# Edits to a nanobody against Leptospira ribosomal processing cysteine protease Prp

Target, Prp from Leptospira: MIRIRITRTGEFYSSLESEGHSSVSFGKKGENLLCSAVSVLVQTLYLYLLQSGKTKPAEVRDGYLRFEVLEQDVLIQNSFDLVLSGLKNLKNQYPTEIELIGVPENGT

Starting nanobody (VHH), numbered sequentially along the chain: QVQLQESGGGLVQAGSSLRLACAATGSISNILAVGWYRQAPGKQRGMVAIIYSNGRIHYADSVKGRFTISRDNAKNTVYLQMNSLKPEDTATYYCHAAKLGGPGSSGPTEQYWGQGTQVTVSS

The two are predicted to dock like this:
Amino acid sequence: MIRIRITRTGEFYSSLESEGHSSVSFGKKGENLLCSAVSVLVQTLYLYLLQSGKTKPAEVRDGYLRFEVLEQDVLIQNSFDLVLSGLKNLKNQYPTEIELIGVPENGT
Amino acid sequence: QVQLQESGGGLVQAGSSLRLACAATGSISNILAVGWYRQAPGKQRGMVAIIYSNGRIHYADSVKGRFTISRDNAKNTVYLQMNSLKPEDTATYYCHAAKLGGPGSSGPTEQYWGQGTQVTVSS
């Protein structure tokens, strides 16, 4: 199970935490295509925001990434929304392998 | 592959100033952010100030208006000017650098920490 936890302050995204691995039924660690797809999405969000000076350097370890944004602006909101569209699509395809916490599922 | 050396800590009276320096050596290309963090006994390490490669700067709310982070690219050194020091500023101050991850890296960035320098502010 890969768990993505998003926090918000009011309507603004404030942090993302990603942890865990997909089921061993998808293959070995490092060979799991689902883990790779989630990692690219989350790391792209983090790197873009870091290079823009909008996040603290992340806490990173094997199967874990957490970062906090330092401000509230439209670029951050749009960047999160773009990546969340990808993560929601992956959750729809692999509902037992991905958990999204703090994200509206429907009717947003 | 990046070495960070802090200096400038000490014991001072409340209301005094100190200037910390963080000198970077080694493979210092692609450093995306350099920051100062502090940790008091029994507390978690917290961000104080960060300067980014694009020139943006962020401060913790508790130090805004009193502390100034700056960079001297010729010396590969980041400074923290600390004015109007208070007893609650007492902590070990750590320099941190985030570098873009290279081939074989396990994450998007590599993290480097200095050894820390003690700042003690007496009332």

Every structure and binding outcome here came from computation, and none was measured.

## Arg56Lys

Arg56Lys, in CDR2, increased predicted affinity. Lysine gave up arginine's hydrogen bonds to the backbone of target Ser52 and Gly53, but still touched Gly53 and kept the salt bridge to target Glu71, despite the nearby like charge of target Lys54. Binder His58 gained contact and a hydrogen bond with Glu71, perhaps because the slimmer side chain left it room. This mutant became the parent sequence.

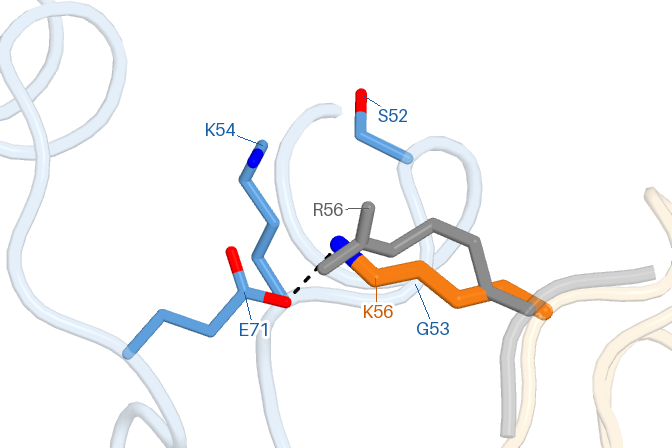
Arg56Lys beside target Ser52, Gly53, Lys54 and Glu71, with the old side chain gray, the new one orange and target residues blue. Each close-up shows one of several predicted models, with close polar atoms joined by dashes; the text follows the consensus of the predictions, so the two can differ.

## His58Gln

The CDR2 mutant His58Gln scored far below the parent sequence. Glutamine still touched target Leu70 and hydrogen-bonded to Glu71, but lost the bond to the Gly53 backbone and the close fit against Glu71. Binder Tyr52 and Pro108 also left target Leu50 and Leu65, respectively. A flexible amide may brace this loop less well than the compact imidazole ring.

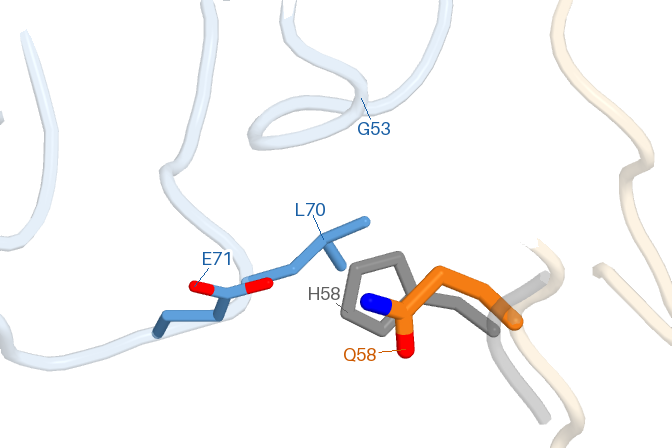
His58Gln with target Gly53, Leu70 and Glu71.

## Lys56Tyr, His58Tyr and Ser106Pro

Together, Lys56Tyr, His58Tyr and Ser106Pro greatly decreased predicted affinity. Tyr56 replaced the salt bridge to target Glu71 with a hydrogen bond, and Tyr58 retained only the contact with target Leu70. Position 106, in CDR3, had no consistent contact before or after. Hydrophobic contacts with target Leu47, Leu50 and Leu65 were lost elsewhere. The tyrosines may have crowded CDR2, though stiffening by proline could also have contributed.

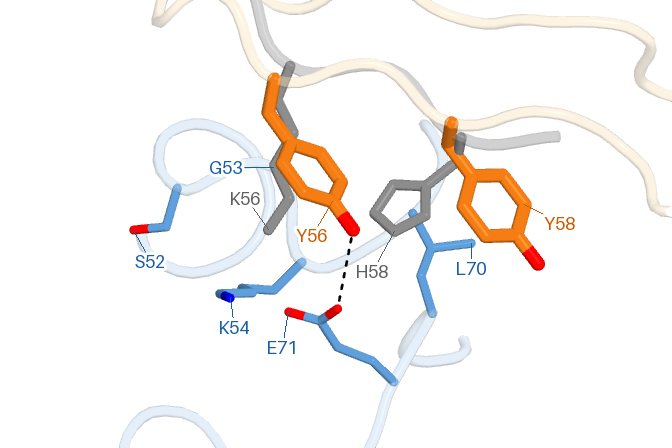
Lys56Tyr and His58Tyr near target Gly53, Lys54, Leu70 and Glu71.

## Leu32Tyr, Ala33Thr and Leu100Phe

The mutant carrying Leu32Tyr, Ala33Thr and Leu100Phe ranked far lower, and its complex could not be modelled reliably. In the parent sequence, CDR1 Leu32 lay against target Leu50 and Gln51, Ala33 grazed target Leu50 and Pro57, and CDR3 Leu100 met target Leu47. Every edit added bulk facing the target helix, so crowding is plausible, but no single edit could be blamed.

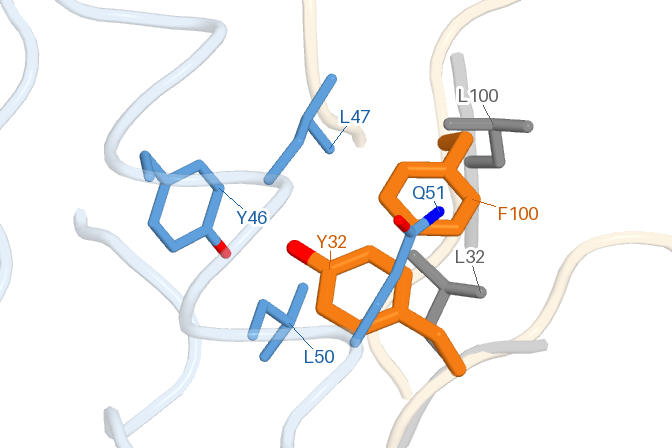
Leu32Tyr and Leu100Phe superposed on the parent pose, with target Tyr46, Leu47, Leu50 and Gln51.

## Ile28Thr, Lys56Asn and Thr109Glu

With Ile28Thr, Lys56Asn and Thr109Glu, the modelled interaction became much weaker. CDR1 position 28 stayed off the target, and CDR3 Glu109 preserved threonine's contact and hydrogen bond with target Tyr46. The short, neutral Asn56 bonded to the backbone of target Ser52 but lost Glu71, as did binder His58. Binder Gln111 gained a backbone bond to target Ala58, while Pro108 left target Val60. Losing the hold on Glu71 was a plausible cause, though it was not isolated.

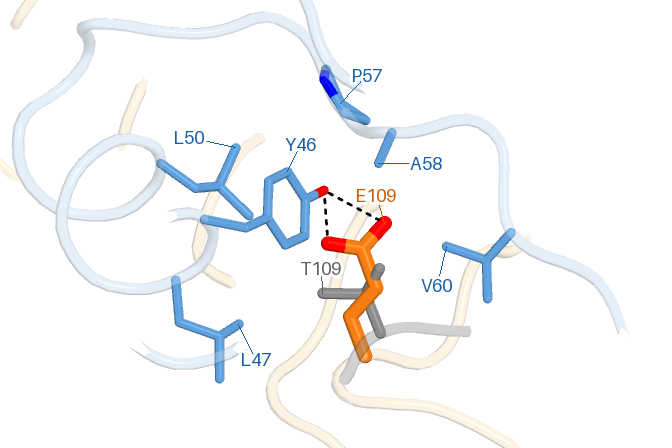
Thr109Glu with target Tyr46, Leu47, Leu50 and Val60.

## Tyr52Ser

Tyr52Ser, in CDR2, underperformed in silico. Tyrosine had rested against target Leu50 and Gly53 and hydrogen-bonded to the Thr55 backbone. Serine touched only target Gln51, and the nanobody adopted a different pose. The large ring probably helped seat the binder where the target helix turns into a loop.

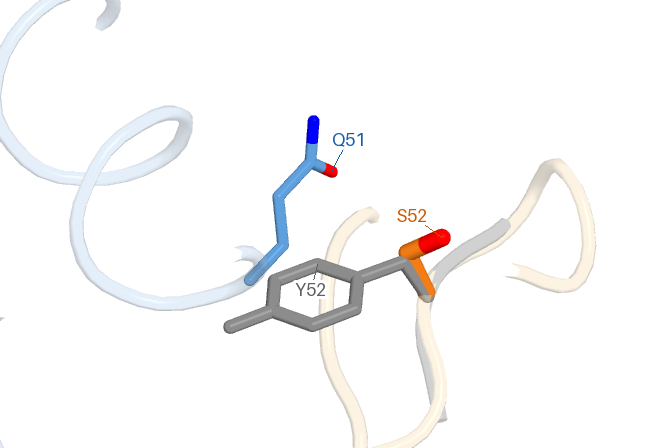
Tyr52Ser near target Gln51, with the parent binder superposed on the mutant's pose.

## Ile50Asp, Tyr52Gly and Lys56Arg

Predicted affinity decreased sharply with Ile50Asp, Tyr52Gly and Lys56Arg, and no dependable binding arrangement emerged. These CDR2 edits put a charge where isoleucine had leaned on target Lys56, removed the ring beside target Leu50 and Gly53, and restored the less favored arginine. Since serine at 52 had already scored lower, ring loss likely contributed.

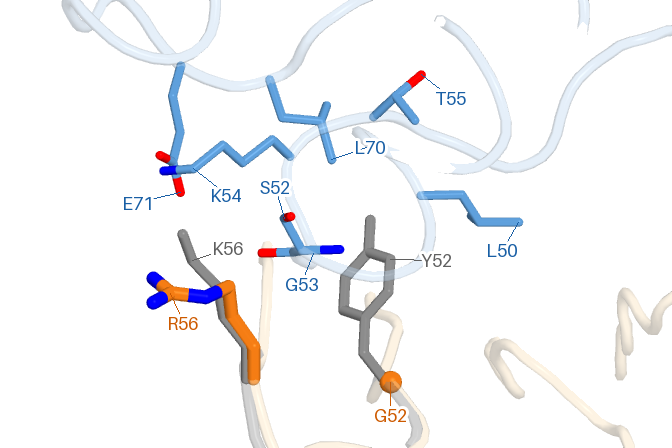
Lys56Arg and Tyr52Gly superposed on the parent pose, with target Leu50, Gly53, Thr55 and Glu71.

## Tyr52Arg

Tyr52Arg ranked far below the parent sequence, leaving the nanobody's placement uncertain. Arginine is large, but also flexible and charged, which probably made it a poor substitute for a ring lying against target Leu50 and Gly53. Size alone did not appear sufficient.

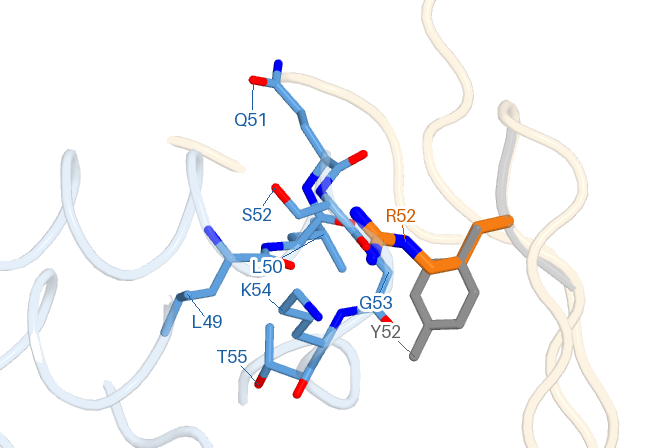
Tyr52Arg superposed on the parent pose, with target Leu50, Gly53, Lys54 and Thr55.

## Tyr52Asp

Tyr52Asp made the modelled interaction far weaker. The pose changed, and aspartate met target Gln51 in place of Leu50, Gly53 and Thr55. With both charges and a small polar residue scoring below tyrosine, the likely common problem was the loss of a broad, largely nonpolar surface.

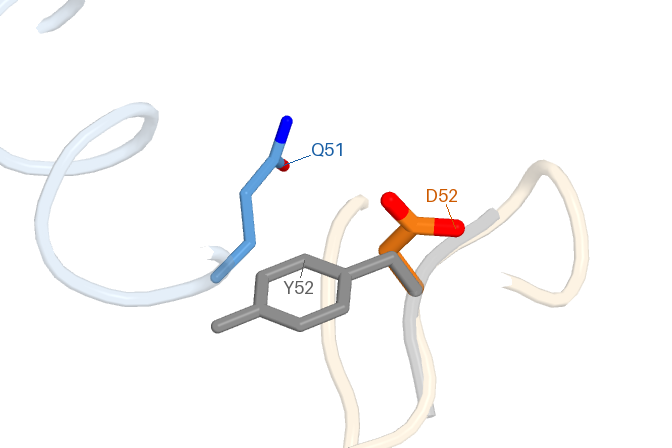
Tyr52Asp near target Gln51, with the parent binder superposed on the mutant's pose.

## Lys56Tyr and Gln111Asp

The Lys56Tyr and Gln111Asp mutant scored below the parent sequence. Tyr56 stayed against target Gly53, but neither it nor binder His58 engaged Glu71. In CDR3, Asp111 lost glutamine's faint contacts with target Pro57, Ala58 and Val60, and Thr109 lost its hydrogen bond to target Tyr46. Binder Asn54 gained a bond to the backbone of target Ser52. The result again suggested a role for the salt bridge, without separating the edits.

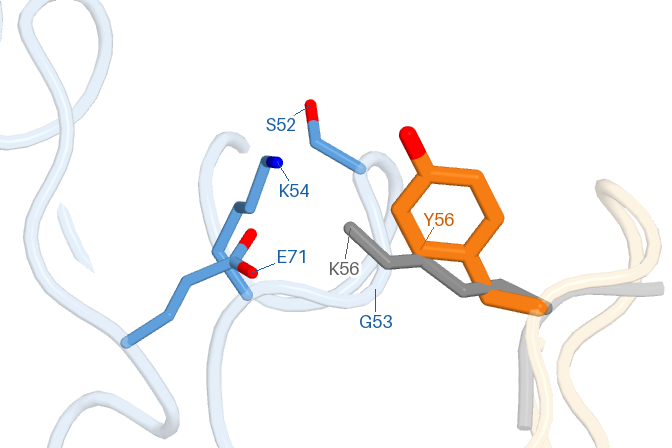
Lys56Tyr with target Ser52, Gly53, Lys54 and Glu71.

## Tyr52Asn, Asn54Gly and Leu100Ile

Combining Tyr52Asn, Asn54Gly and Leu100Ile lowered predicted affinity greatly. In an altered pose, Asn52 touched only target Gln51, and Gly54 lost the hydrogen bond that asparagine had made to the Gln51 backbone. Ile100 kept target Leu47 and added Gln43. This resembled earlier mutants lacking the ring at 52, so it revealed little about the other edits.

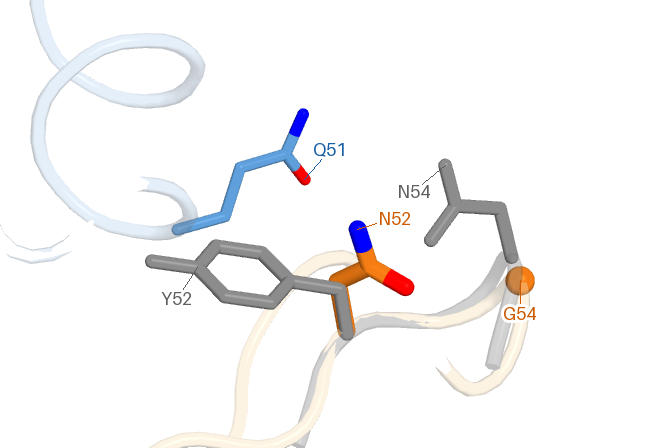
Tyr52Asn and Asn54Gly near target Gln51, with the parent binder superposed on the mutant's pose.

## Tyr52Arg, Asn54Asp and Gly107Glu

The mutant with Tyr52Arg, Asn54Asp and Gly107Glu underperformed by a wide margin in silico. The binder repositioned, with Arg52 against target Gln51 and Asp54 making no lasting contact. In CDR3, where glycine had only brushed target Val60, Glu107 hydrogen-bonded to target Gln43 but sat near the like charge of Asp62. Tyr52Arg had been very costly alone and could have accounted for the drop.

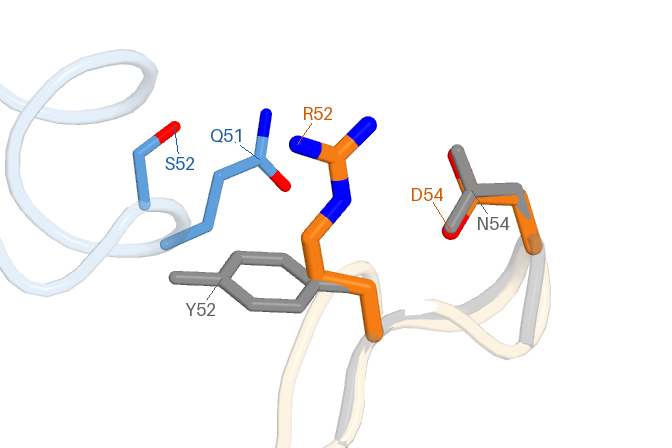
Tyr52Arg and Asn54Asp near target Gln51 and Ser52, with the parent binder superposed on the mutant's pose.

## Leu32Ile

Leu32Ile left predicted affinity essentially unchanged and was not kept. Isoleucine, similar in size and hydrophobicity, maintained the contacts with target Leu50 and Gln51. Binder Tyr52 slipped off Leu50 and Leu100 off target Leu47 at no evident cost, suggesting some slack in these contacts.

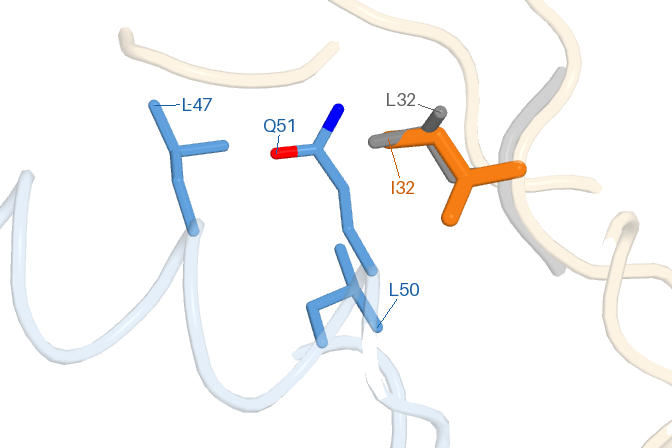
Leu32Ile with target Leu47, Leu50 and Gln51.

## Tyr52Phe and Gly107Phe

Tyr52Phe with Gly107Phe outperformed the parent sequence in silico and replaced it. Phe52 lost target Leu50 and the hydrogen bond to Thr55, but lay against Gly53 and Leu70, so the hydroxyl appeared dispensable. Phe107 reached target Gln43, Tyr46, Val60 and Leu65, taking over much of the patch held by binder Pro108. Binder Asn54 and Gln111 gained bonds to the backbone of target Ser52 and Ala58, respectively. Covering that largely hydrophobic patch with a ring plausibly helped, although neither edit was tested alone.

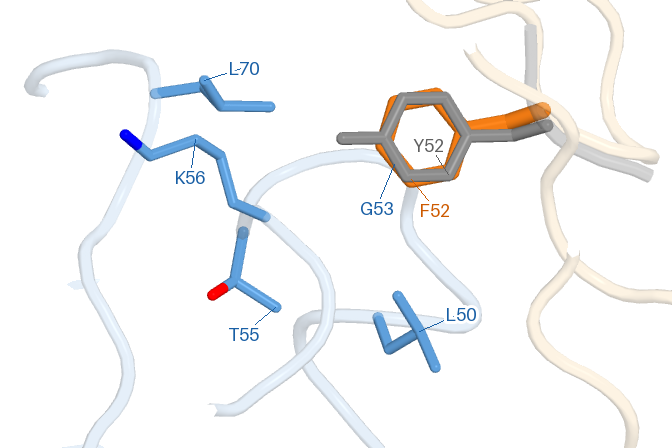
Tyr52Phe with target Leu50, Gly53, Thr55 and Leu70.

## Phe52Met and Leu100Ala

Phe52Met and Leu100Ala together weakened the modelled interaction greatly. Methionine kept target Gly53 but lost Leu70, and alanine did not reach target Leu47. Binder His58 lost its bond to target Glu71. Phe107 shifted from target Gln43 and Tyr46 toward Arg61, while binder Pro108 and Thr109 returned to Tyr46. Either the missing ring or the shortened side chain could have been responsible.

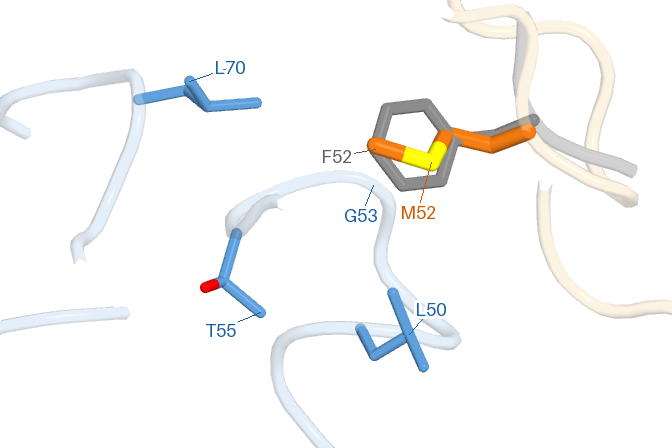
Phe52Met with target Leu50, Gly53, Thr55 and Leu70.

## Ile28Thr

On its own, Ile28Thr ranked about level with the parent sequence, which was retained. Neither residue touched the target consistently. CDR3 rearranged as in the preceding mutant, and Leu100 left target Leu47. Because these changes cost nothing apparent here, the preceding drop more likely involved Phe52Met.

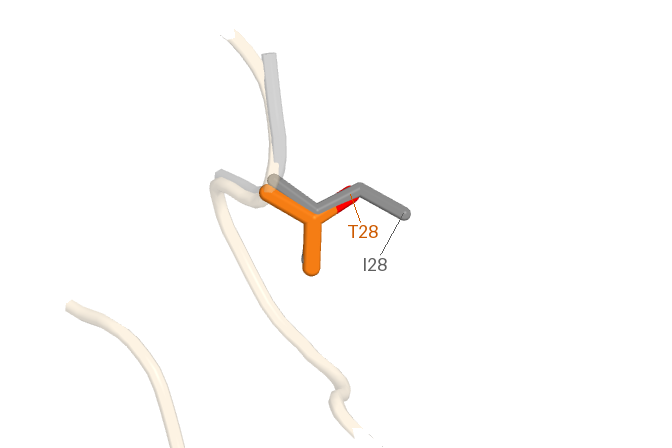
Ile28Thr, with no target residue near enough to be drawn.

## Leu32Pro, Phe52Ile and Phe107Leu

The Leu32Pro, Phe52Ile and Phe107Leu mutant scored far below the parent sequence. The nanobody sat differently: Pro32 lost target Leu50 and only skimmed Gln51, Ile52 moved to Gln51, and Leu107 left its patch for target Ser39. Aliphatic side chains may not have matched the flat rings, though proline could also have distorted CDR1.

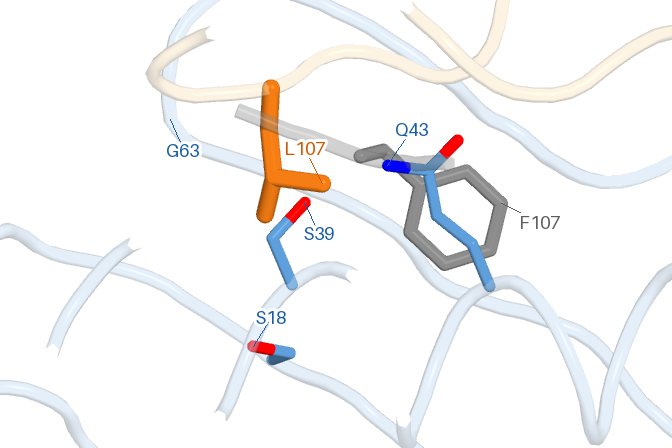
Phe107Leu near target Ser39 and Gln43, with the parent binder superposed on the mutant's pose.

## Ile28Thr, His96Leu and Ala98Val

Predicted affinity increased with Ile28Thr, His96Leu and Ala98Val, and all were kept. CDR3 Leu96 and Val98 touched target Pro57, as their predecessors had, and binder Ile50 joined them. More hydrophobic side chains probably suited the nonpolar proline ring. Thr28 remained off the target and had been neutral alone, pointing to one or both CDR3 edits. The gain came even though binder His58 lost its hydrogen bonds to target Gly53 and Glu71.

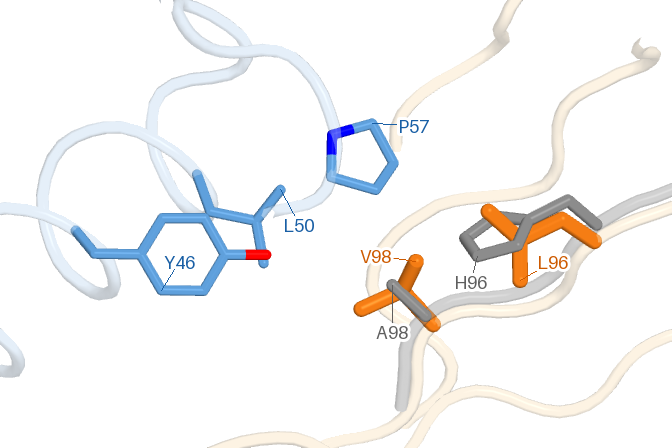
Ala98Val and His96Leu with target Tyr46, Leu50 and Pro57.

## The resulting sequence

The best design carried Ile28Thr, Tyr52Phe, Arg56Lys, His96Leu, Ala98Val and Gly107Phe. It ranked far higher than the starting nanobody, with a confidently predicted interface.

Final sequence: QVQLQESGGGLVQAGSSLRLACAATGSTSNILAVGWYRQAPGKQRGMVAIIFSNGKIHYADSVKGRFTISRDNAKNTVYLQMNSLKPEDTATYYCLAVKLGGPGSSFPTEQYWGQGTQVTVSS

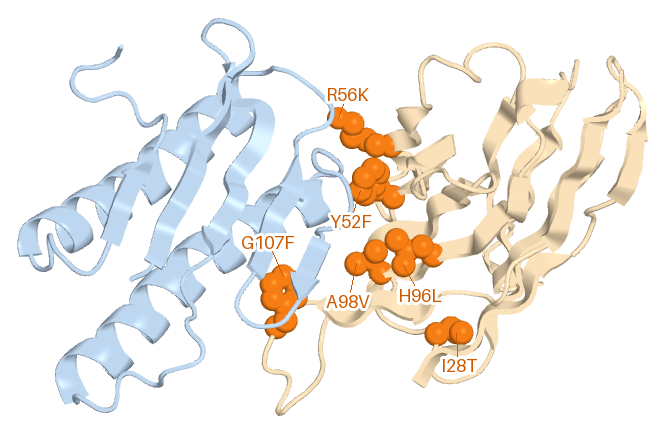
The final complex, with the target pale blue, the binder pale orange and side chains that differ from the start as orange spheres.

## What this target wants from a binder

The predictions favored an aromatic ring at binder position 52, beside target Gly53 and Leu70. Every mutant without one ranked lower, usually with a changed or uncertain pose. They also favored lysine at 56, paired with target Glu71, and histidine at 58, against target Leu70, where shape may matter more than hydrogen bonding.

Elsewhere, the favored chemistry was mostly hydrophobic, though the evidence came largely from combined edits. Binder Phe107 covered target Gln43, Tyr46, Val60 and Leu65, while binder Ile50, Leu96 and Val98 gathered around target Pro57. Leucine or isoleucine at 32, along with Leu100 and Pro108, lined the target helix. Binder Asn54 and Gln111 added hydrogen bonds to the target backbone.

The predictions argued most clearly against small or charged residues at 52 and glutamine at 58. More tentatively, they disfavored neutral residues at 56 and added bulk at 32, 33 and 100 together.